The target was a DUF6950 domain-containing protein from Paracoccaceae, possibly a single domain of the full protein. Its site comprised one face of a helix, the neighbouring strands and their adjoining loops.

Target sequence: MDRRPDWRARLVDYIGEWQPKPFAYGTADCWIFAMGAAEAVTGVDYIGTARGYADREAGLAAIREATGRKSHVDFVYRTFGKLPSIWHAMPGDIATLDAHDGIGLGVVQGEMIFALSEHDGLMLVPLEQARSVYAVGEKNRT

Starting nanobody (VHH): EVQLVESGGGLVQAGGSLRLSCVASGITVSSSQLAWYRQPPGNERDWVATIYGDLILDADSVKGRFTVSRDNAKNTLYLQMNSLEPEDTATYYCWDQSHRIWGQGTLVTVSS

This is the structural model for those sequences.
Amino acid sequence: MDRRPDWRARLVDYIGEWQPKPFAYGTADCWIFAMGAAEAVTGVDYIGTARGYADREAGLAAIREATGRKSHVDFVYRTFGKLPSIWHAMPGDIATLDAHDGIGLGVVQGEMIFALSEHDGLMLVPLEQARSVYAVGEKNRT
Amino acid sequence: EVQLVESGGGLVQAGGSLRLSCVASGITVSSSQLAWYRQPPGNERDWVATIYGDLILDADSVKGRFTVSRDNAKNTLYLQMNSLEPEDTATYYCWDQSHRIWGQGTLVTVSS
Repeated sequence: MDRRPDWRARLVDYIGEWQPKPFAYGTADCWIFAMGAAEAVTGVDYIGTARGYADREAGLAAIREATGRKSHVDFVYRTFGKLPSIWHAMPGDIATLDAHDGIGLGVVQGEMIFALSEHDGLMLVPLEQARSVYAVGEKNRT
Repeated sequence: EVQLVESGGGLVQAGGSLRLSCVASGITVSSSQLAWYRQPPGNERDWVATIYGDLILDADSVKGRFTVSRDNAKNTLYLQMNSLEPEDTATYYCWDQSHRIWGQGTLVTVSS
């Protein structure tokens, strides 16, 4: 899959709309945010029916049902190419991060990652905090 | 207590310029994730720009025309608006991400 020609504008507008959203499973969580950003970049709907759930366990079950994958992290690993180093990341790539309840997803922007926090919403954290980074789109990445 | 107070709004003709200010208290502007939003009459709030450290992100609709900056000594966030268009008419708000606090807003009216 390739990035859209207008992916930079779409990504920036998407992130801007998301910044004031409070955390909510099934509508405004790390899965929904990260996959929505990937859709802004590629034009592909990665979320499908895996939305509208009320808690973490229901969310994981919805992802398994919709995608056949074990978790949101497994889906990312299987769908996007893992980069050999976090320093190869570019805007719109997906990062995995440590979170208090397991592993979360974030969206790379320069030397920072937009990561969804239950208390503070969409916060920027240093790229160095990424466990791994996954390439969104194979072509038009520059 | 965190407070954000916007000012600098007013009436301006298309093609003109304005500088908005957001004076902050209870936070340190240089170490905060801050943003400008705007709400056109009868519409939802739209994101304009975000600043955090050296990172600045702009909405595509204002890129090249609007500039976000800070004065750390005055603990103030600025929005310099150039080449204003009637579509820029809105109440402009500053936003502190970690505290989830809006300012009260300042009205900008751009006449044709």

Every statement about binding rests on predicted structures, and neither structures nor outcomes were measured. Residues are numbered sequentially along each chain, not by an antibody scheme.

In the starting model, the binder's framework lay against the helix around target Val12 and Gly16. CDR2 covered the strand residues Gln109, Met112, Phe114 and Leu124, while CDR1 and CDR3 met the stretch from Asp120 to Leu124. Each candidate was built from and compared with the reference, the best design up to that point.

Changing serine 98 to arginine in CDR3 was expected to enhance affinity. Ser98 had only rested against target Met123, whereas Arg98 kept that contact and formed a salt bridge with target Asp120. The gain probably came from a positive side chain long enough to reach this acidic loop residue. The candidate became the reference.

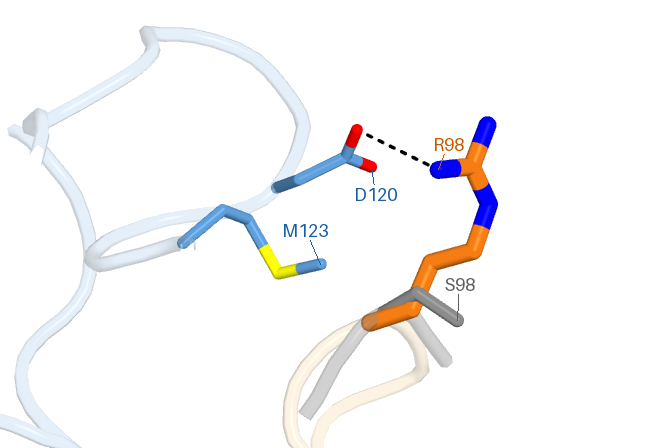
Serine 98 (gray) to arginine (orange), with target Asp120 and Met123 (blue). In every panel, a dashed line is a polar contact in that particular model; the text counts only contacts that most of the models share.

With leucine 55 changed to phenylalanine in CDR2, the nanobody was predicted to bind more tightly. Leu55 had touched target Gln109 and Leu124, and the ring added Met112 and Phe114, apparently covering more of this largely hydrophobic strand surface. Elsewhere, binder Gln97 stopped packing against target Gln19, and binder Arg98 lost contact with target Met123. The change was carried forward alongside Arg98.

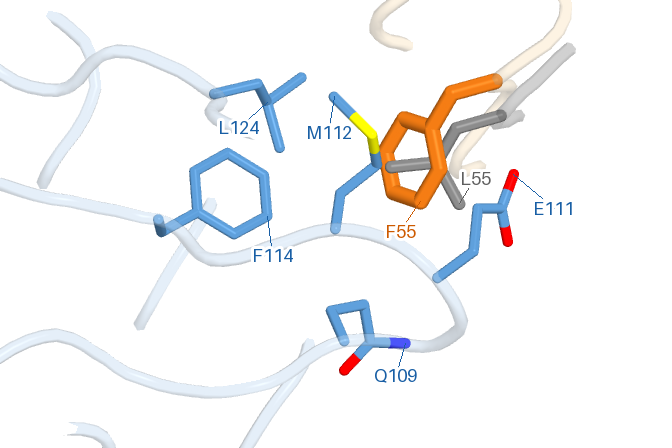
Leucine 55 to phenylalanine, with target Gln109, Met112, Phe114 and Leu124.

Arginine 100 to tyrosine, in CDR3, gave a poorer predicted binder and was not kept. Arg100 had lain against target Pro22. Tyr100 also contacted target Lys21 and Asp120 and hydrogen-bonded to the Lys21 backbone, but binder Gln97 lost its bond to the backbone of target Leu122. That loss, or the removal of a positive charge near Asp120, may have outweighed the new contacts.

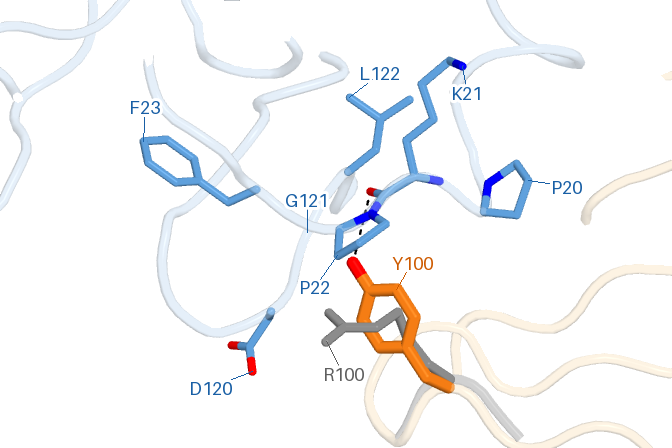
Arginine 100 to tyrosine, with target Lys21, Pro22 and Asp120.

The change of glutamine 97 to methionine, also in CDR3, was expected to reduce affinity greatly. Gln97 had hydrogen-bonded to the target backbone at Gln19, Asp120 and Leu122. Met97 packed against Gln19, Leu122 and Met123 without those bonds, and binder Arg98 lost its packing on target Asp120. Methionine is similar in length but has no amide, so it probably left polar backbone groups without a partner.

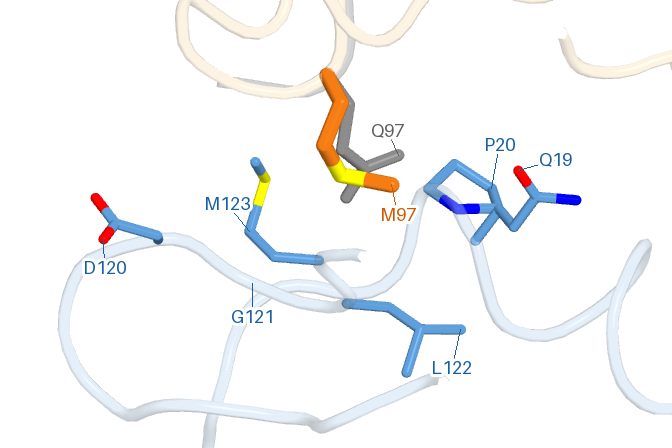
Glutamine 97 to methionine, with target Gln19, Asp120, Leu122 and Met123.

A candidate changing arginine 98 to threonine was predicted to bind more weakly. Thr98 touched target Asp120 and Met123 but could not form the salt bridge. Binder Gln97 also lost its hydrogen bond and packing with target Leu122, while binder Leu57 gained contact with target Val12. Both small hydroxyl residues thus trailed arginine, suggesting that charge and reach mattered here, and Arg98 stayed.

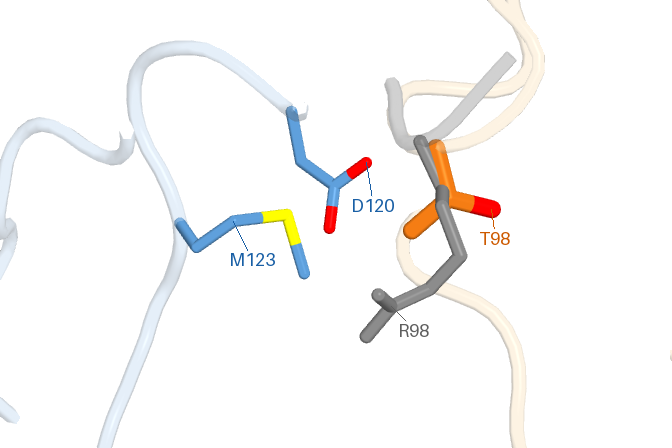
Arginine 98 to threonine, with target Asp120 and Met123.

In CDR1, glutamine 33 to methionine produced a far poorer predicted binder. Gln33 had hydrogen-bonded to the backbone of target Leu122 and Leu124 and packed against Met123 and Leu124. The candidate could not be placed reliably on the target, so its contacts were unknown. Loss of the amide that paired with this backbone was a plausible cause.

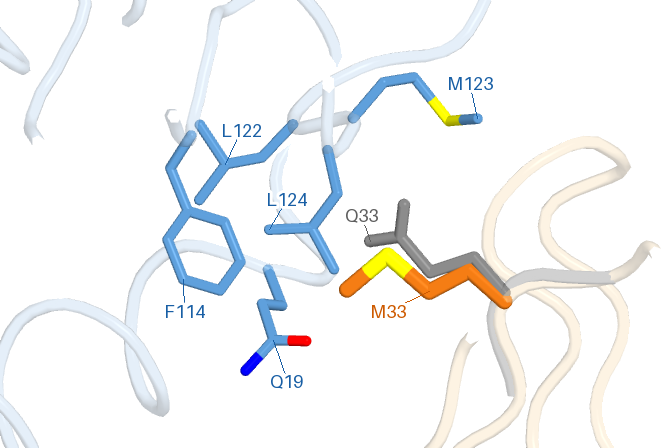
Glutamine 33 to methionine, laid onto the reference pose, with target Leu122, Met123 and Leu124.

Changing glutamine 97 to phenylalanine was expected to reduce affinity sharply. The ring contacted only target Gln19, giving up the backbone hydrogen bonds and the packing on Leu122 and Met123, and binder Arg98 again lost its packing on target Asp120. As with methionine, hydrophobic bulk appeared to be no substitute for the amide.

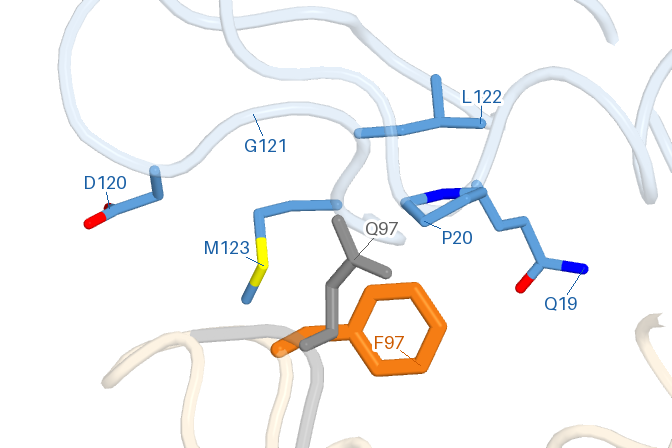
Glutamine 97 to phenylalanine, with target Gln19, Asp120, Leu122 and Met123.

With tyrosine 52 changed to tryptophan in CDR2, the nanobody was predicted to bind much more weakly. Both side chains lay against target Met112 and Leu124, so the contacts did not explain the result. The larger indole may have fitted the same surface less well.

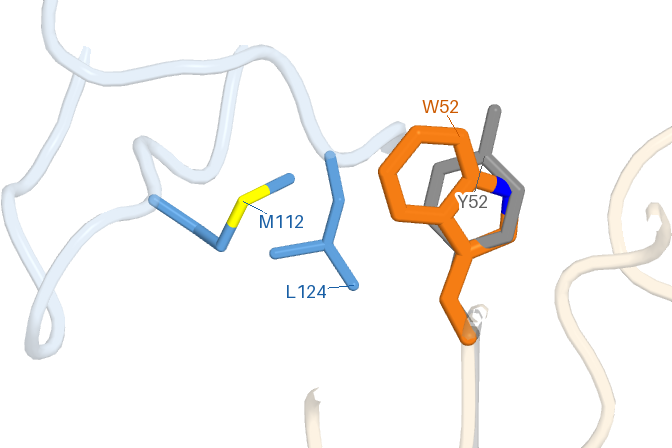
Tyrosine 52 to tryptophan, with target Met112 and Leu124.

Alanine 59 to serine, in CDR2, left predicted affinity essentially unchanged. Ala59 only grazed target Val12, and Ser59 made similarly marginal contact with Val12 and Asp13 on the helix. The added hydroxyl seemed to have little to do at this edge of the interface, and the reference kept alanine.

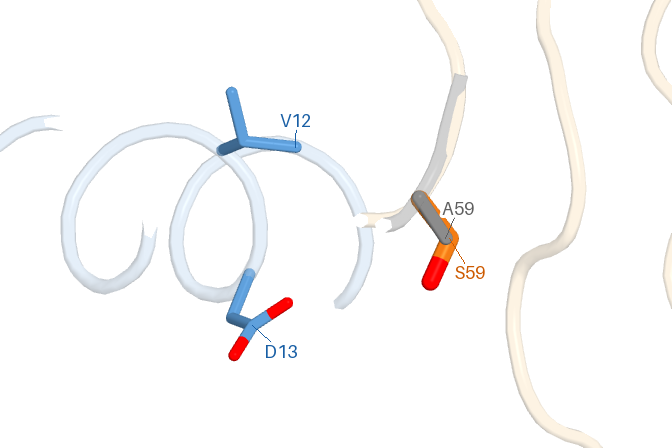
Alanine 59 to serine, with target Val12 and Asp13.

A candidate changing leucine 57 to arginine in CDR2 was a far poorer predicted binder. Leu57 had sat against target Gln109 and Phe114, whereas the arginine variant yielded no dependable model of the complex. A long, charged side chain was probably hard to accommodate beside the Phe114 ring.

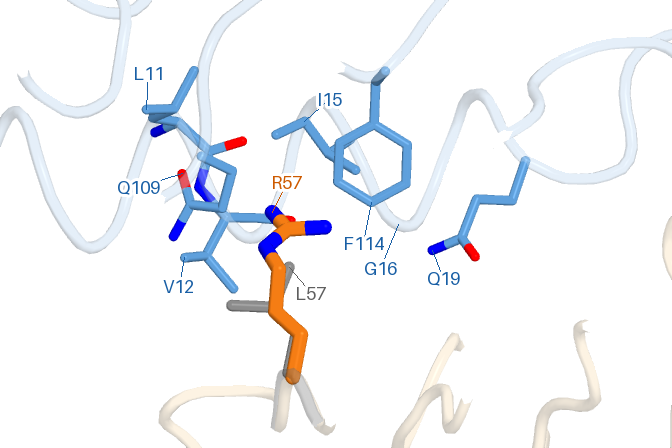
Leucine 57 to arginine, laid onto the reference pose, with target Val12, Ile15, Gln109 and Phe114.

The change of leucine 57 to aspartate was also expected to reduce affinity greatly. Asp57 hydrogen-bonded to target Gln109 but no longer packed against Phe114, and binder Arg98 lost its packing on target Asp120. The new bond presumably could not repay the lost nonpolar contact and the cost of partly burying a carboxylate.

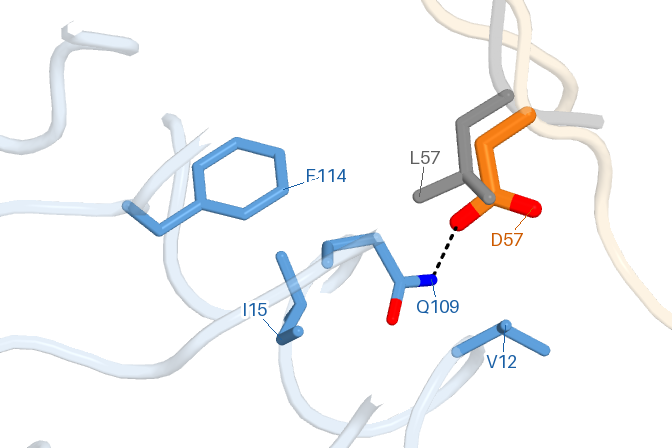
Leucine 57 to aspartate, with target Val12, Ile15, Gln109 and Phe114.

When leucine 57 was changed to lysine, the candidate was predicted to bind much more weakly. Lys57 merely brushed target Val12 and Gln109, and neither it nor binder Phe55 packed against target Phe114. Charge of either sign therefore seemed ill suited to this spot between helix and strands.

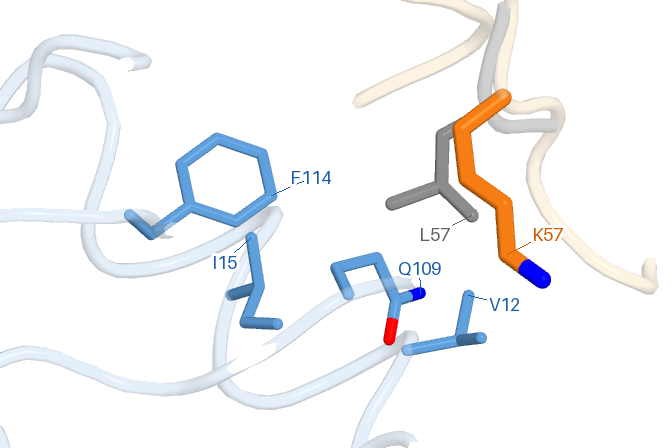
Leucine 57 to lysine, with target Val12, Ile15, Gln109 and Phe114.

Glutamine 33 to arginine gave a much poorer predicted binder. No trustworthy pose emerged to show whether anything replaced the bonds from Gln33 to target Leu122 and Leu124. Arginine donates hydrogen bonds but is longer and cannot accept them through its side chain. Together with the methionine result, this suggested a need for the amide's particular geometry.

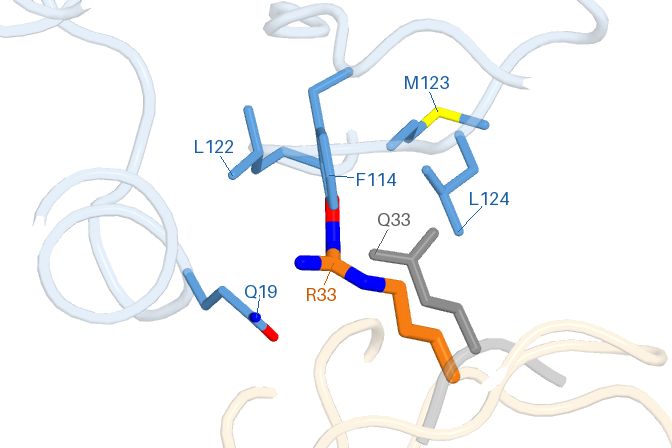
Glutamine 33 to arginine, with target Leu122, Met123 and Leu124.

Changing tyrosine 52 to valine was expected to reduce affinity by a wide margin. Val52 still met target Leu124 but no longer reached Met112, and binder Phe55 lost contact with target Phe114. Since both a smaller and a larger residue fared badly, the position appeared to depend on the size and shape of tyrosine.

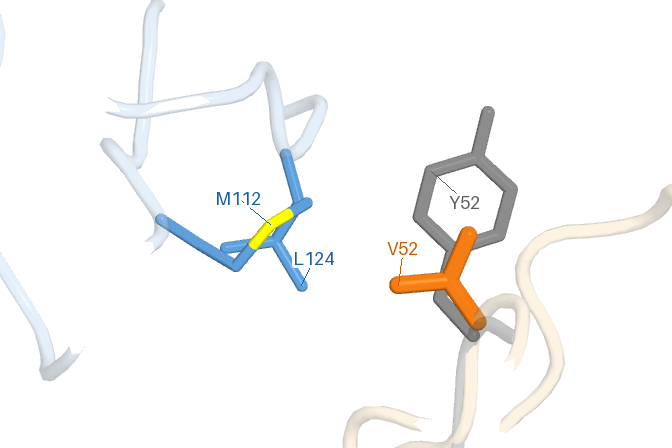
Tyrosine 52 to valine, with target Met112 and Leu124.

With phenylalanine 55 changed to tryptophan, the nanobody was predicted to bind more weakly. Trp55 retained the contacts with target Gln109, Met112, Phe114 and Leu124 and added a hydrogen bond to the Gln109 backbone, so the contacts alone did not account for the decline. Phenylalanine, which was retained, may have filled the space better than leucine without the excess bulk of an indole.

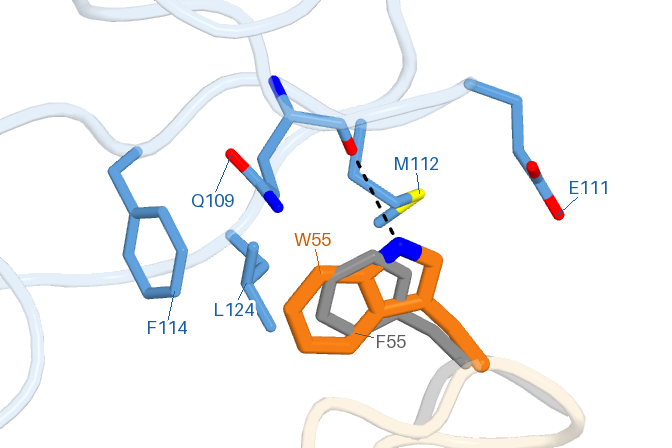
Phenylalanine 55 to tryptophan, with target Gln109, Met112, Phe114 and Leu124.

Leucine 57 to serine yielded a far poorer predicted binder. The short side chain gave up the packing on target Gln109 and Phe114 and scarcely reached Val12, while binder Arg98 lost its packing on target Asp120. Because serine is neutral, charge was unlikely to be the only problem at position 57, and nonpolar volume probably mattered too.

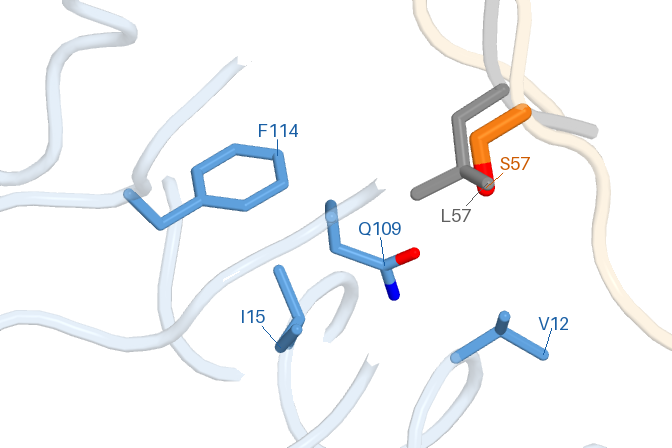
Leucine 57 to serine, with target Val12, Ile15, Gln109 and Phe114.

A candidate changing leucine 57 to tyrosine was predicted to bind far more weakly. Tyr57 kept the contacts with target Gln109 and Phe114 and extended to Val12 and Ile15. Binder Phe55, however, lost target Phe114 and touched Glu111 instead. The larger ring may have crowded its neighbour, consistent with a space suited to a medium-sized aliphatic residue.

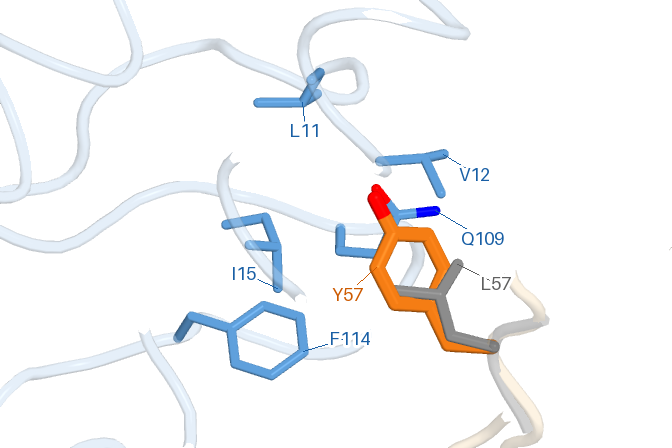
Leucine 57 to tyrosine, with target Val12, Ile15, Gln109 and Phe114.

The best design overall combined serine 98 to arginine with leucine 55 to phenylalanine. It was a far better predicted binder than the starting nanobody, and its interface was modelled with confidence.

Final sequence: EVQLVESGGGLVQAGGSLRLSCVASGITVSSSQLAWYRQPPGNERDWVATIYGDFILDADSVKGRFTVSRDNAKNTLYLQMNSLEPEDTATYYCWDQRHRIWGQGTLVTVSS

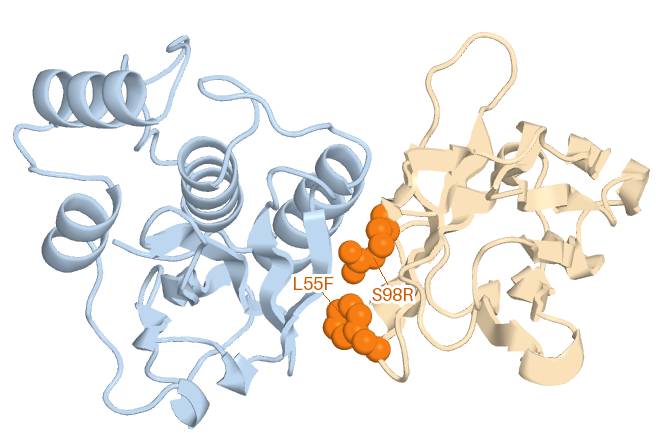
The final complex, with the target in pale blue, the binder in pale orange and the changed side chains Phe55 and Arg98 as orange spheres.

Against this target, the predictions favored a binder that paired with exposed backbone and closely fitted the adjacent hydrophobic surface. Binder Gln33 and Gln97 supplied amides for the target backbone at Gln19, Asp120, Leu122 and Leu124. On the strand face around target Met112, Phe114 and Leu124, the preferred binder residues were single aromatic rings, Tyr52 and Phe55, beside the aliphatic Leu57. Arginine was favored at binder position 98, opposite target Asp120, and over tyrosine at 100, while position 59 tolerated alanine or serine. The contacts of binder Tyr37, Trp47, Thr50, Asp60 and Trp95 with the helix and following loop went untested. The predictions disfavored replacing either glutamine, placing charged, small or bulky residues at 57, shrinking 52, and using tryptophan at 52 or 55. Additional contacts alone were no assurance of tighter predicted binding.